Substitutions in a nanobody modelled against CD209 antigen-like protein E

The starting design was a 126-residue nanobody that sat against CD209 antigen-like protein E from Percomorphaceae mainly through its CDR3 loop, with support from CDR1 and the framework. All structures and effects on binding described here came from computation rather than experiment. Residues are numbered sequentially along each chain, not by an antibody scheme.

Target sequence: VCDYVNTLLLNLLKLSSSFFSLENICTEGWKFFRRSCYLFSTQAKTWEESRQDCRNRGADLVIVDSIEEQEFITDNIEDYNWIGLSDSDNEGIWKWTDGTPLTQAYWARGEPNNDGVIPKIGEDCVHLYNDRIKEENWNDVSCSLSKRWICEKKSSSY

Starting nanobody: QVQLVESGGGLVQAGGSLRLSCAASGNIFSERVMGWYRQTPGSQRELVATIGYSNNNYAGNTNYVDSVKGRFTISGDNAKNTVYLQMSSLKPEDTAVYYCNLYQFDRSDRKDYDYWGQGTQVTVSS

Structure prediction before any mutation:
């Protein structure tokens, strides 16, 4: 009797989890984490081309909102990857693709820097290192370089 | 250990055209951007145009300063490690020394490097 009830409850929990899990709303090839779906590219493109690819998929370049998200995305990259942060509009003023300003950052030591090409149109974009400490792995480089990228699409749960 | 050789400069009348070439040799990395800058006496070098290396070709992102949009076109030939600046509808204010630039990221030391050519004079007479 107890074994039958436990089995039935487990089956009901499995069905409920399967039908209502947020993991089930991510399309094939996307990874679920908390309230978002993430696509990790296998190609390398410039920052703007990468952003356009994400937008063509109904997403945008990843916005890093928390240490947990930062750790998750770093654990899933195999190479340097663009994120949705640039200072293209105003040199030295970092903004996410949704227009919000940078608050919590995870810069590698000594970053950001702008010692490259002189003179320069405000064109630095941020990528992750895959081979640095997770909380200190952001770097700024020219947006015209090619890197892999991460798309993020928020879950549609209103 | 990167060398850049410019050619194609010269004297041209306003409204005319020129094509600049820049051949790169040496330690060239896959993460790179090439481009053209120009300088007049007493001024800092000014960006003119850049082209990124993407998908094993110079068909990537291009960028232009506003004053040359629609008149200048940057392109590249990966087989020759060469980029070109096609300059059309030239104006006297385009008169400058034009410098080729290569910017690249070295993964071994995680540093950016800039390399410059010696410059080629472009003179646009009115």

In CDR3, Tyr103 rested on target Val117, Ser142 and Leu145, and Phe105 on target Tyr80 and Val141. Binder Glu31, Arg107 and Arg110 formed salt bridges with target Lys147, Asp79 and Asp131, respectively, while binder Tyr37 and Asp114 also met target Val117. Each mutant was compared with the parent sequence, meaning the best design at that point.

The first mutant, Y103K, was predicted to be severely damaging. Lysine replaced a broad ring, which had covered two aliphatic side chains of the target, with a flexible, charged chain. No reliable binding pose emerged, suggesting that the starting arrangement depended on that cover.

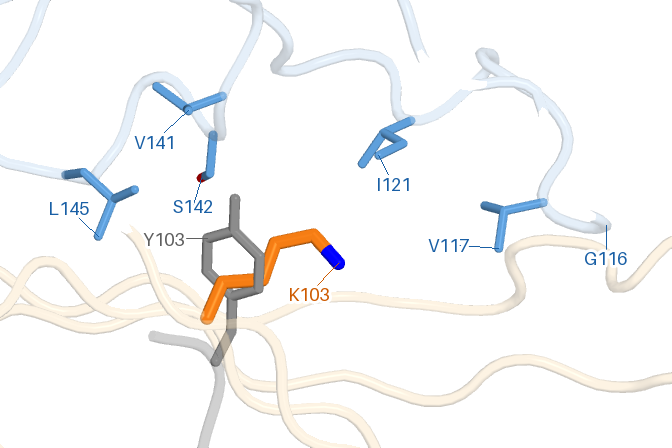
Y103K near target Val117, Ser142 and Leu145, with the old side chain gray, the new one orange and target residues blue. The close-ups each come from a single predicted structure, whose polar contacts are dashed; the text goes by what most predictions agree on, which may be fewer bonds.

Y103Q, at the same position, was computed to be highly unfavorable. This mutant also could not be placed with confidence. Because glutamine is neutral, loss of the ring seemed a likelier cause of both results than added charge.

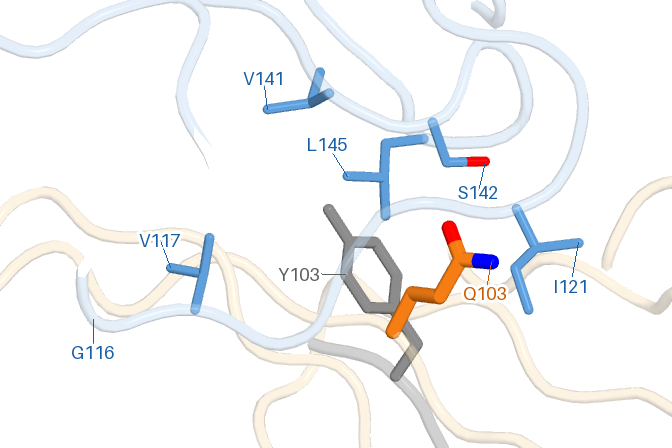
Y103Q beside target Val117, Ser142 and Leu145.

With R110M, the nanobody was predicted to bind more weakly. The arginine had lain against target Tyr129 and Arg132, close to the latter's like charge, and bonded to both the side chain and backbone of Asp131. Methionine would relieve the repulsion but forfeit those bonds, which may explain its uncertain pose.

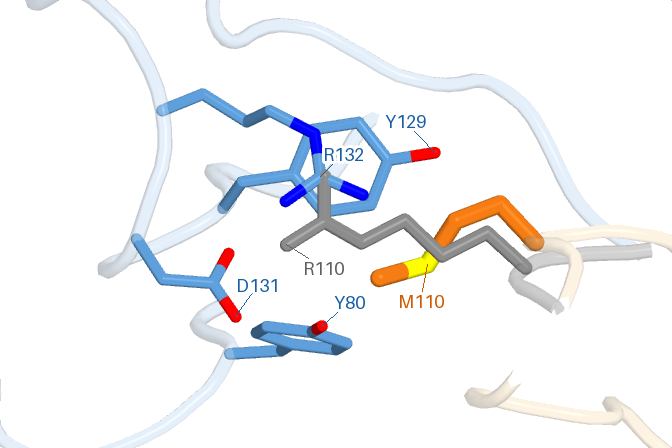
R110M with target Tyr129, Asp131 and Arg132.

The CDR1 charge reversal R32E was predicted to be harmful. Binder Arg32 had only grazed target Leu145, and the mutant had no dependable pose, so the contacts did not explain the loss.

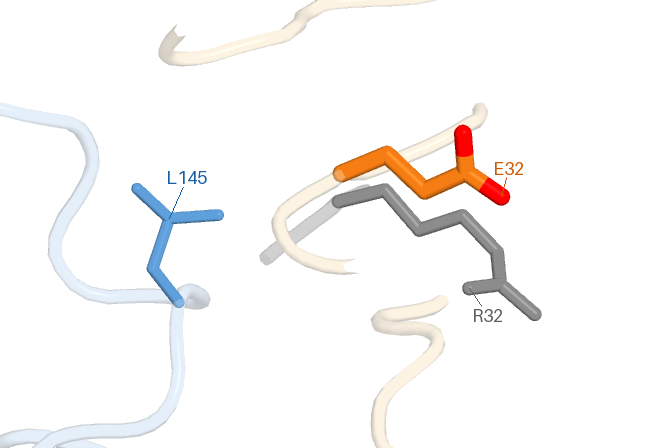
R32E next to target Leu145.

G52W, in CDR2, was expected to give a much weaker binder. The glycine had made slight contact with target Ser144, and the tryptophan mutant found no convincing orientation. There may have been no room for so large a side chain.

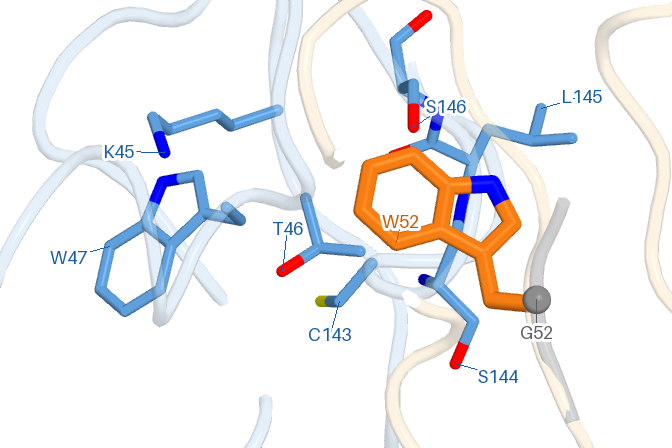
G52W laid onto the earlier design's pose, near target Ser144, Leu145 and Ser146.

R110G was predicted to be advantageous and became the parent sequence. The arginine's contacts gave way to a backbone hydrogen bond with target Asn139, and the nanobody shifted, bringing its Phe105 onto target Leu145 and its Asp112 onto target Val141. Since methionine had also removed the charge, the benefit probably came from glycine's small size or backbone freedom.

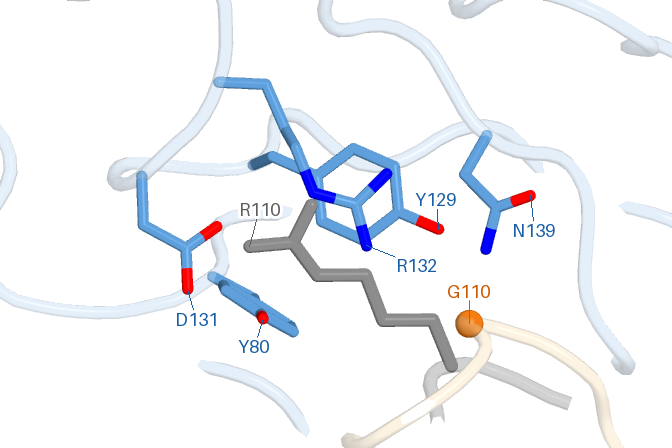
R110G among target Tyr129, Asp131, Arg132 and Asn139.

On this background, Y103K was computed to be favorable and was carried forward. The tyrosine had by now left target Val117, retaining Ser142 and Leu145; lysine only brushed these two and Ser144. The pose moved again, and binder Asp112 gained target Leu145, although binder Glu31 lost its salt bridge and Tyr37 its contact with target Ile121. The reversal of the earlier result suggested that the ring had become dispensable once CDR3 was seated differently.

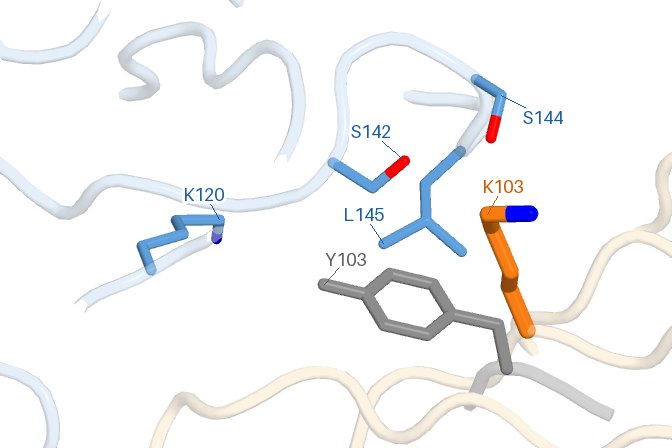
Y103K with target Lys120, Ser142, Ser144 and Leu145.

The double mutant K103Y with D112H was predicted to bind far more weakly. Binder Asp112 had paired with target Lys120, hydrogen-bonded to the Ser142 backbone and nestled against Val141, Ser142 and Leu145. No trustworthy pose remained. Losing that aspartate was a plausible cause, but the reversion also undid the preceding gain, and the two effects were not separated.

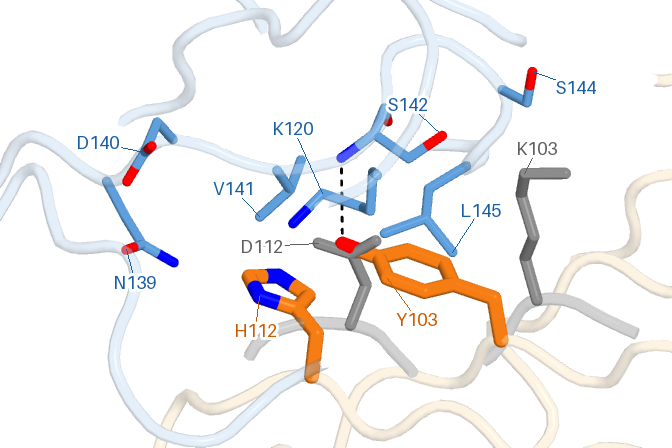
D112H and K103Y near target Lys120, Val141, Ser142 and Leu145.

G110Q was predicted to be very harmful. Glutamine kept the backbone bond to target Asn139, lay against Tyr80 and Tyr129, and hydrogen-bonded to Tyr80, while binder Glu31 regained its salt bridge. However, binder Phe105 lost target Leu145. The added contacts apparently did not make up for disturbing the fit that glycine allowed.

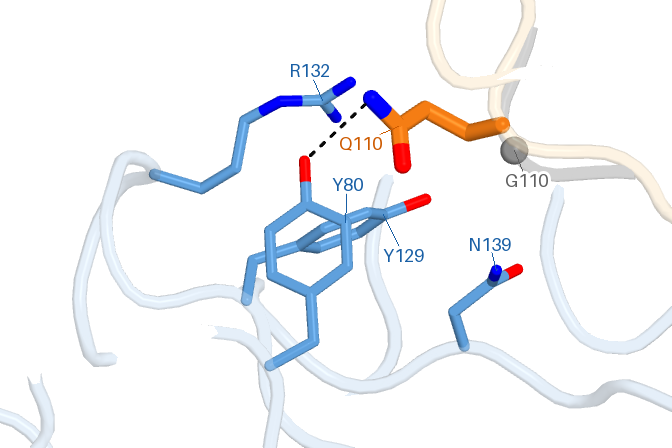
G110Q beside target Tyr80, Tyr129 and Asn139.

Together, the CDR2 substitutions T50N and S54G were predicted to be helpful, and both entered the parent sequence. Position 50 had no consistent target contact before or after, and position 54 continued to skim target Ala44 and Ser146. Elsewhere, binder Asn55 gained a hydrogen bond to target Asp79, Glu31 paired again with target Lys147, and Lys103 settled on target Ser142. The effect appeared indirect, perhaps through loop shape, and could not be assigned to either substitution alone.

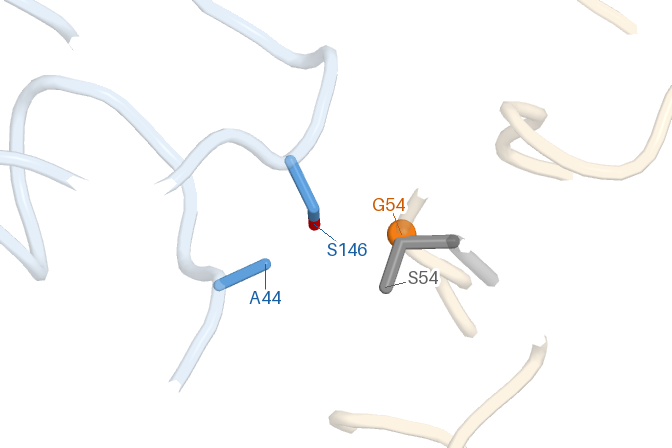
S54G near target Ala44 and Ser146.

G110T was computed to be strongly unfavorable. Threonine preserved the backbone bond to target Asn139 and added packing and a hydrogen bond with Tyr129, so the contacts alone gave no explanation. Taken with glutamine, it suggested that the loop needed a conformation or close approach most accessible to glycine.

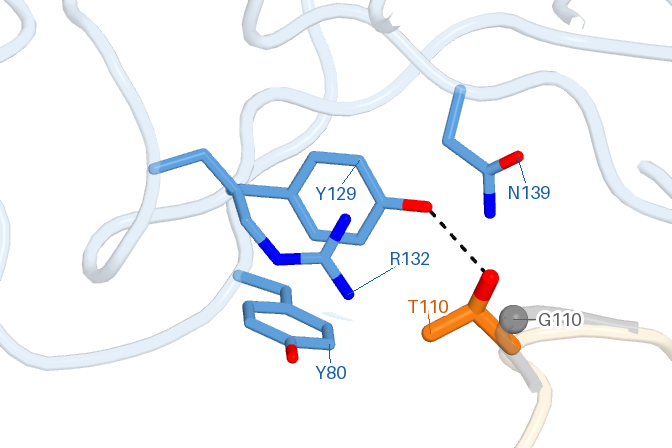
G110T with target Tyr80, Tyr129 and Asn139.

The mutant combining Y53F and F105L was expected to be a far weaker binder. Position 53 lost a faint contact with target Ser146, and Leu105 reached only target Tyr80, where phenylalanine had also spanned Val141 and Leu145. In the shifted pose, binder Val33 and Tyr37 gained packing, but Asn55 lost its hydrogen bond and Lys103 left target Leu145. Leucine's shorter reach was a likely contributor, though it was not tested alone.

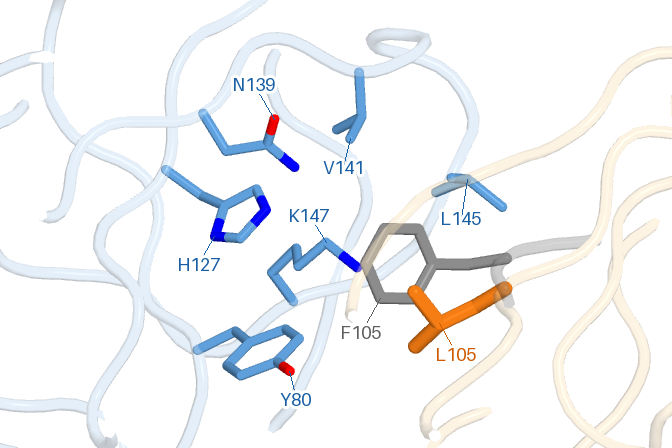
F105L among target Tyr80, Val141 and Leu145.

Pairing Y58Q with D112N was predicted to be highly damaging. Gln58 lightly touched target Ala44, where tyrosine had made no lasting contact, and binder Asn61 gained target Glu49. Asn112 kept the packing with target Val141 and Leu145 and the bond to the Ser142 backbone, losing only its packing against Ser142. These small changes did not account for so large an effect; the lost negative charge or an altered CDR2 might have mattered.

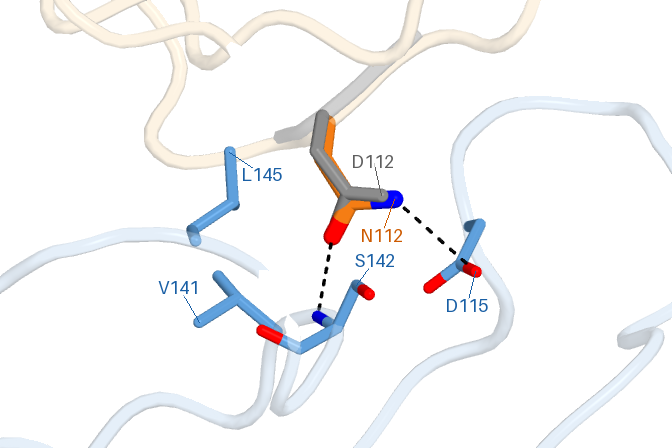
D112N beside target Val141, Ser142 and Leu145.

The N55E mutant was predicted to bind more weakly. Asparagine had hydrogen-bonded to target Asp79, whereas glutamate held no stable contact. A carboxylate cannot donate that bond and was probably repelled by the aspartate.

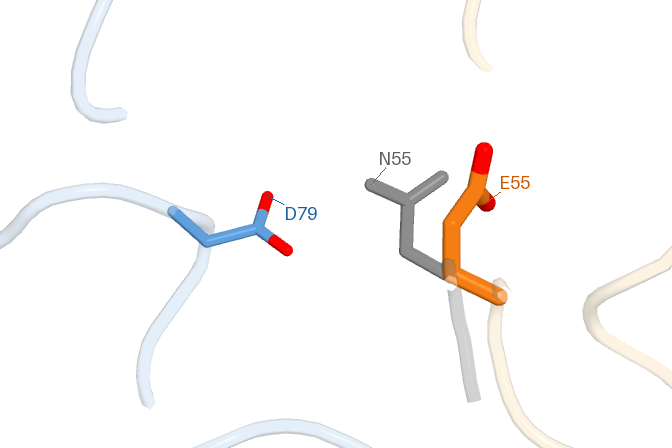
N55E near target Asp79.

F105S was computed to be very unfavorable. Small, polar serine replaced the ring that bridged target Tyr80, Val141 and Leu145, and the complex could no longer be modelled with confidence. This single substitution supported the view that binder Phe105 was a hydrophobic anchor.

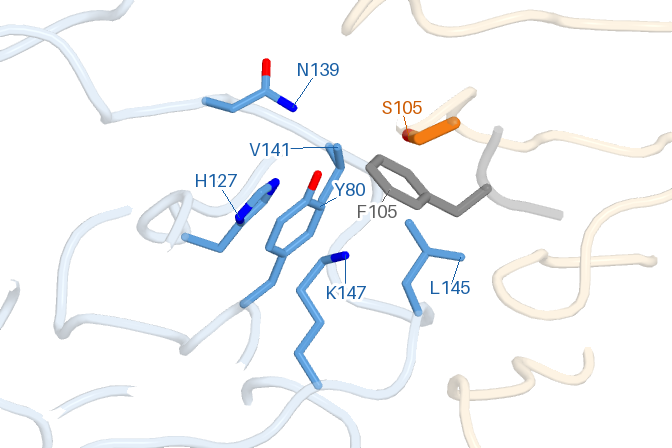
F105S with target Tyr80, Val141 and Leu145.

The best design therefore carried T50N, S54G, Y103K and R110G. It was predicted to bind far more tightly than the starting nanobody, through a confidently modelled interface.

Final nanobody: QVQLVESGGGLVQAGGSLRLSCAASGNIFSERVMGWYRQTPGSQRELVANIGYGNNNYAGNTNYVDSVKGRFTISGDNAKNTVYLQMSSLKPEDTAVYYCNLKQFDRSDGKDYDYWGQGTQVTVSS

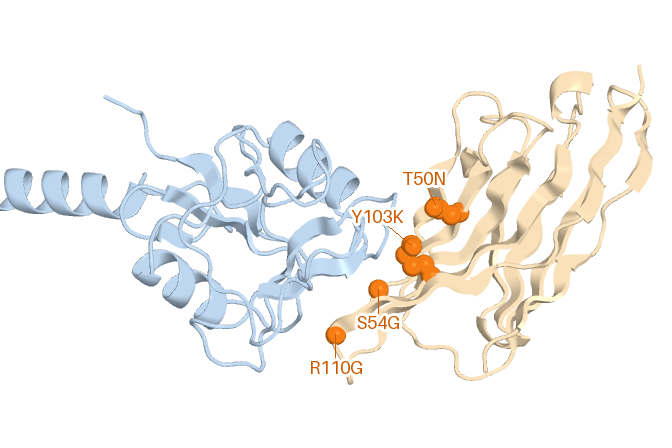
The final complex, with the target pale blue, the binder pale orange and the side chains that differ from the start as orange spheres.

Overall, the predictions favored a CDR3 seated on the target surface formed by Tyr80, Val141, Ser142 and Leu145. On the binder, they favored phenylalanine at 105 to span the hydrophobic residues, glycine at 110 with its backbone bonded to target Asn139, and probably aspartate at 112 to meet the target Ser142 backbone. Lysine was preferred at 103 only after Gly110 was in place. Around this core, binder Arg107 and Asn55 supplied a positive charge and a hydrogen-bond donor for target Asp79, Glu31 paired with target Lys147, and Asn61 bonded to target Glu49, with Asn50 and Gly54 favored as a pair. The predictions argued against a smaller residue at 105, bulk at 52, glutamate at 32 or 55, and side chains at 110, even those that added contacts.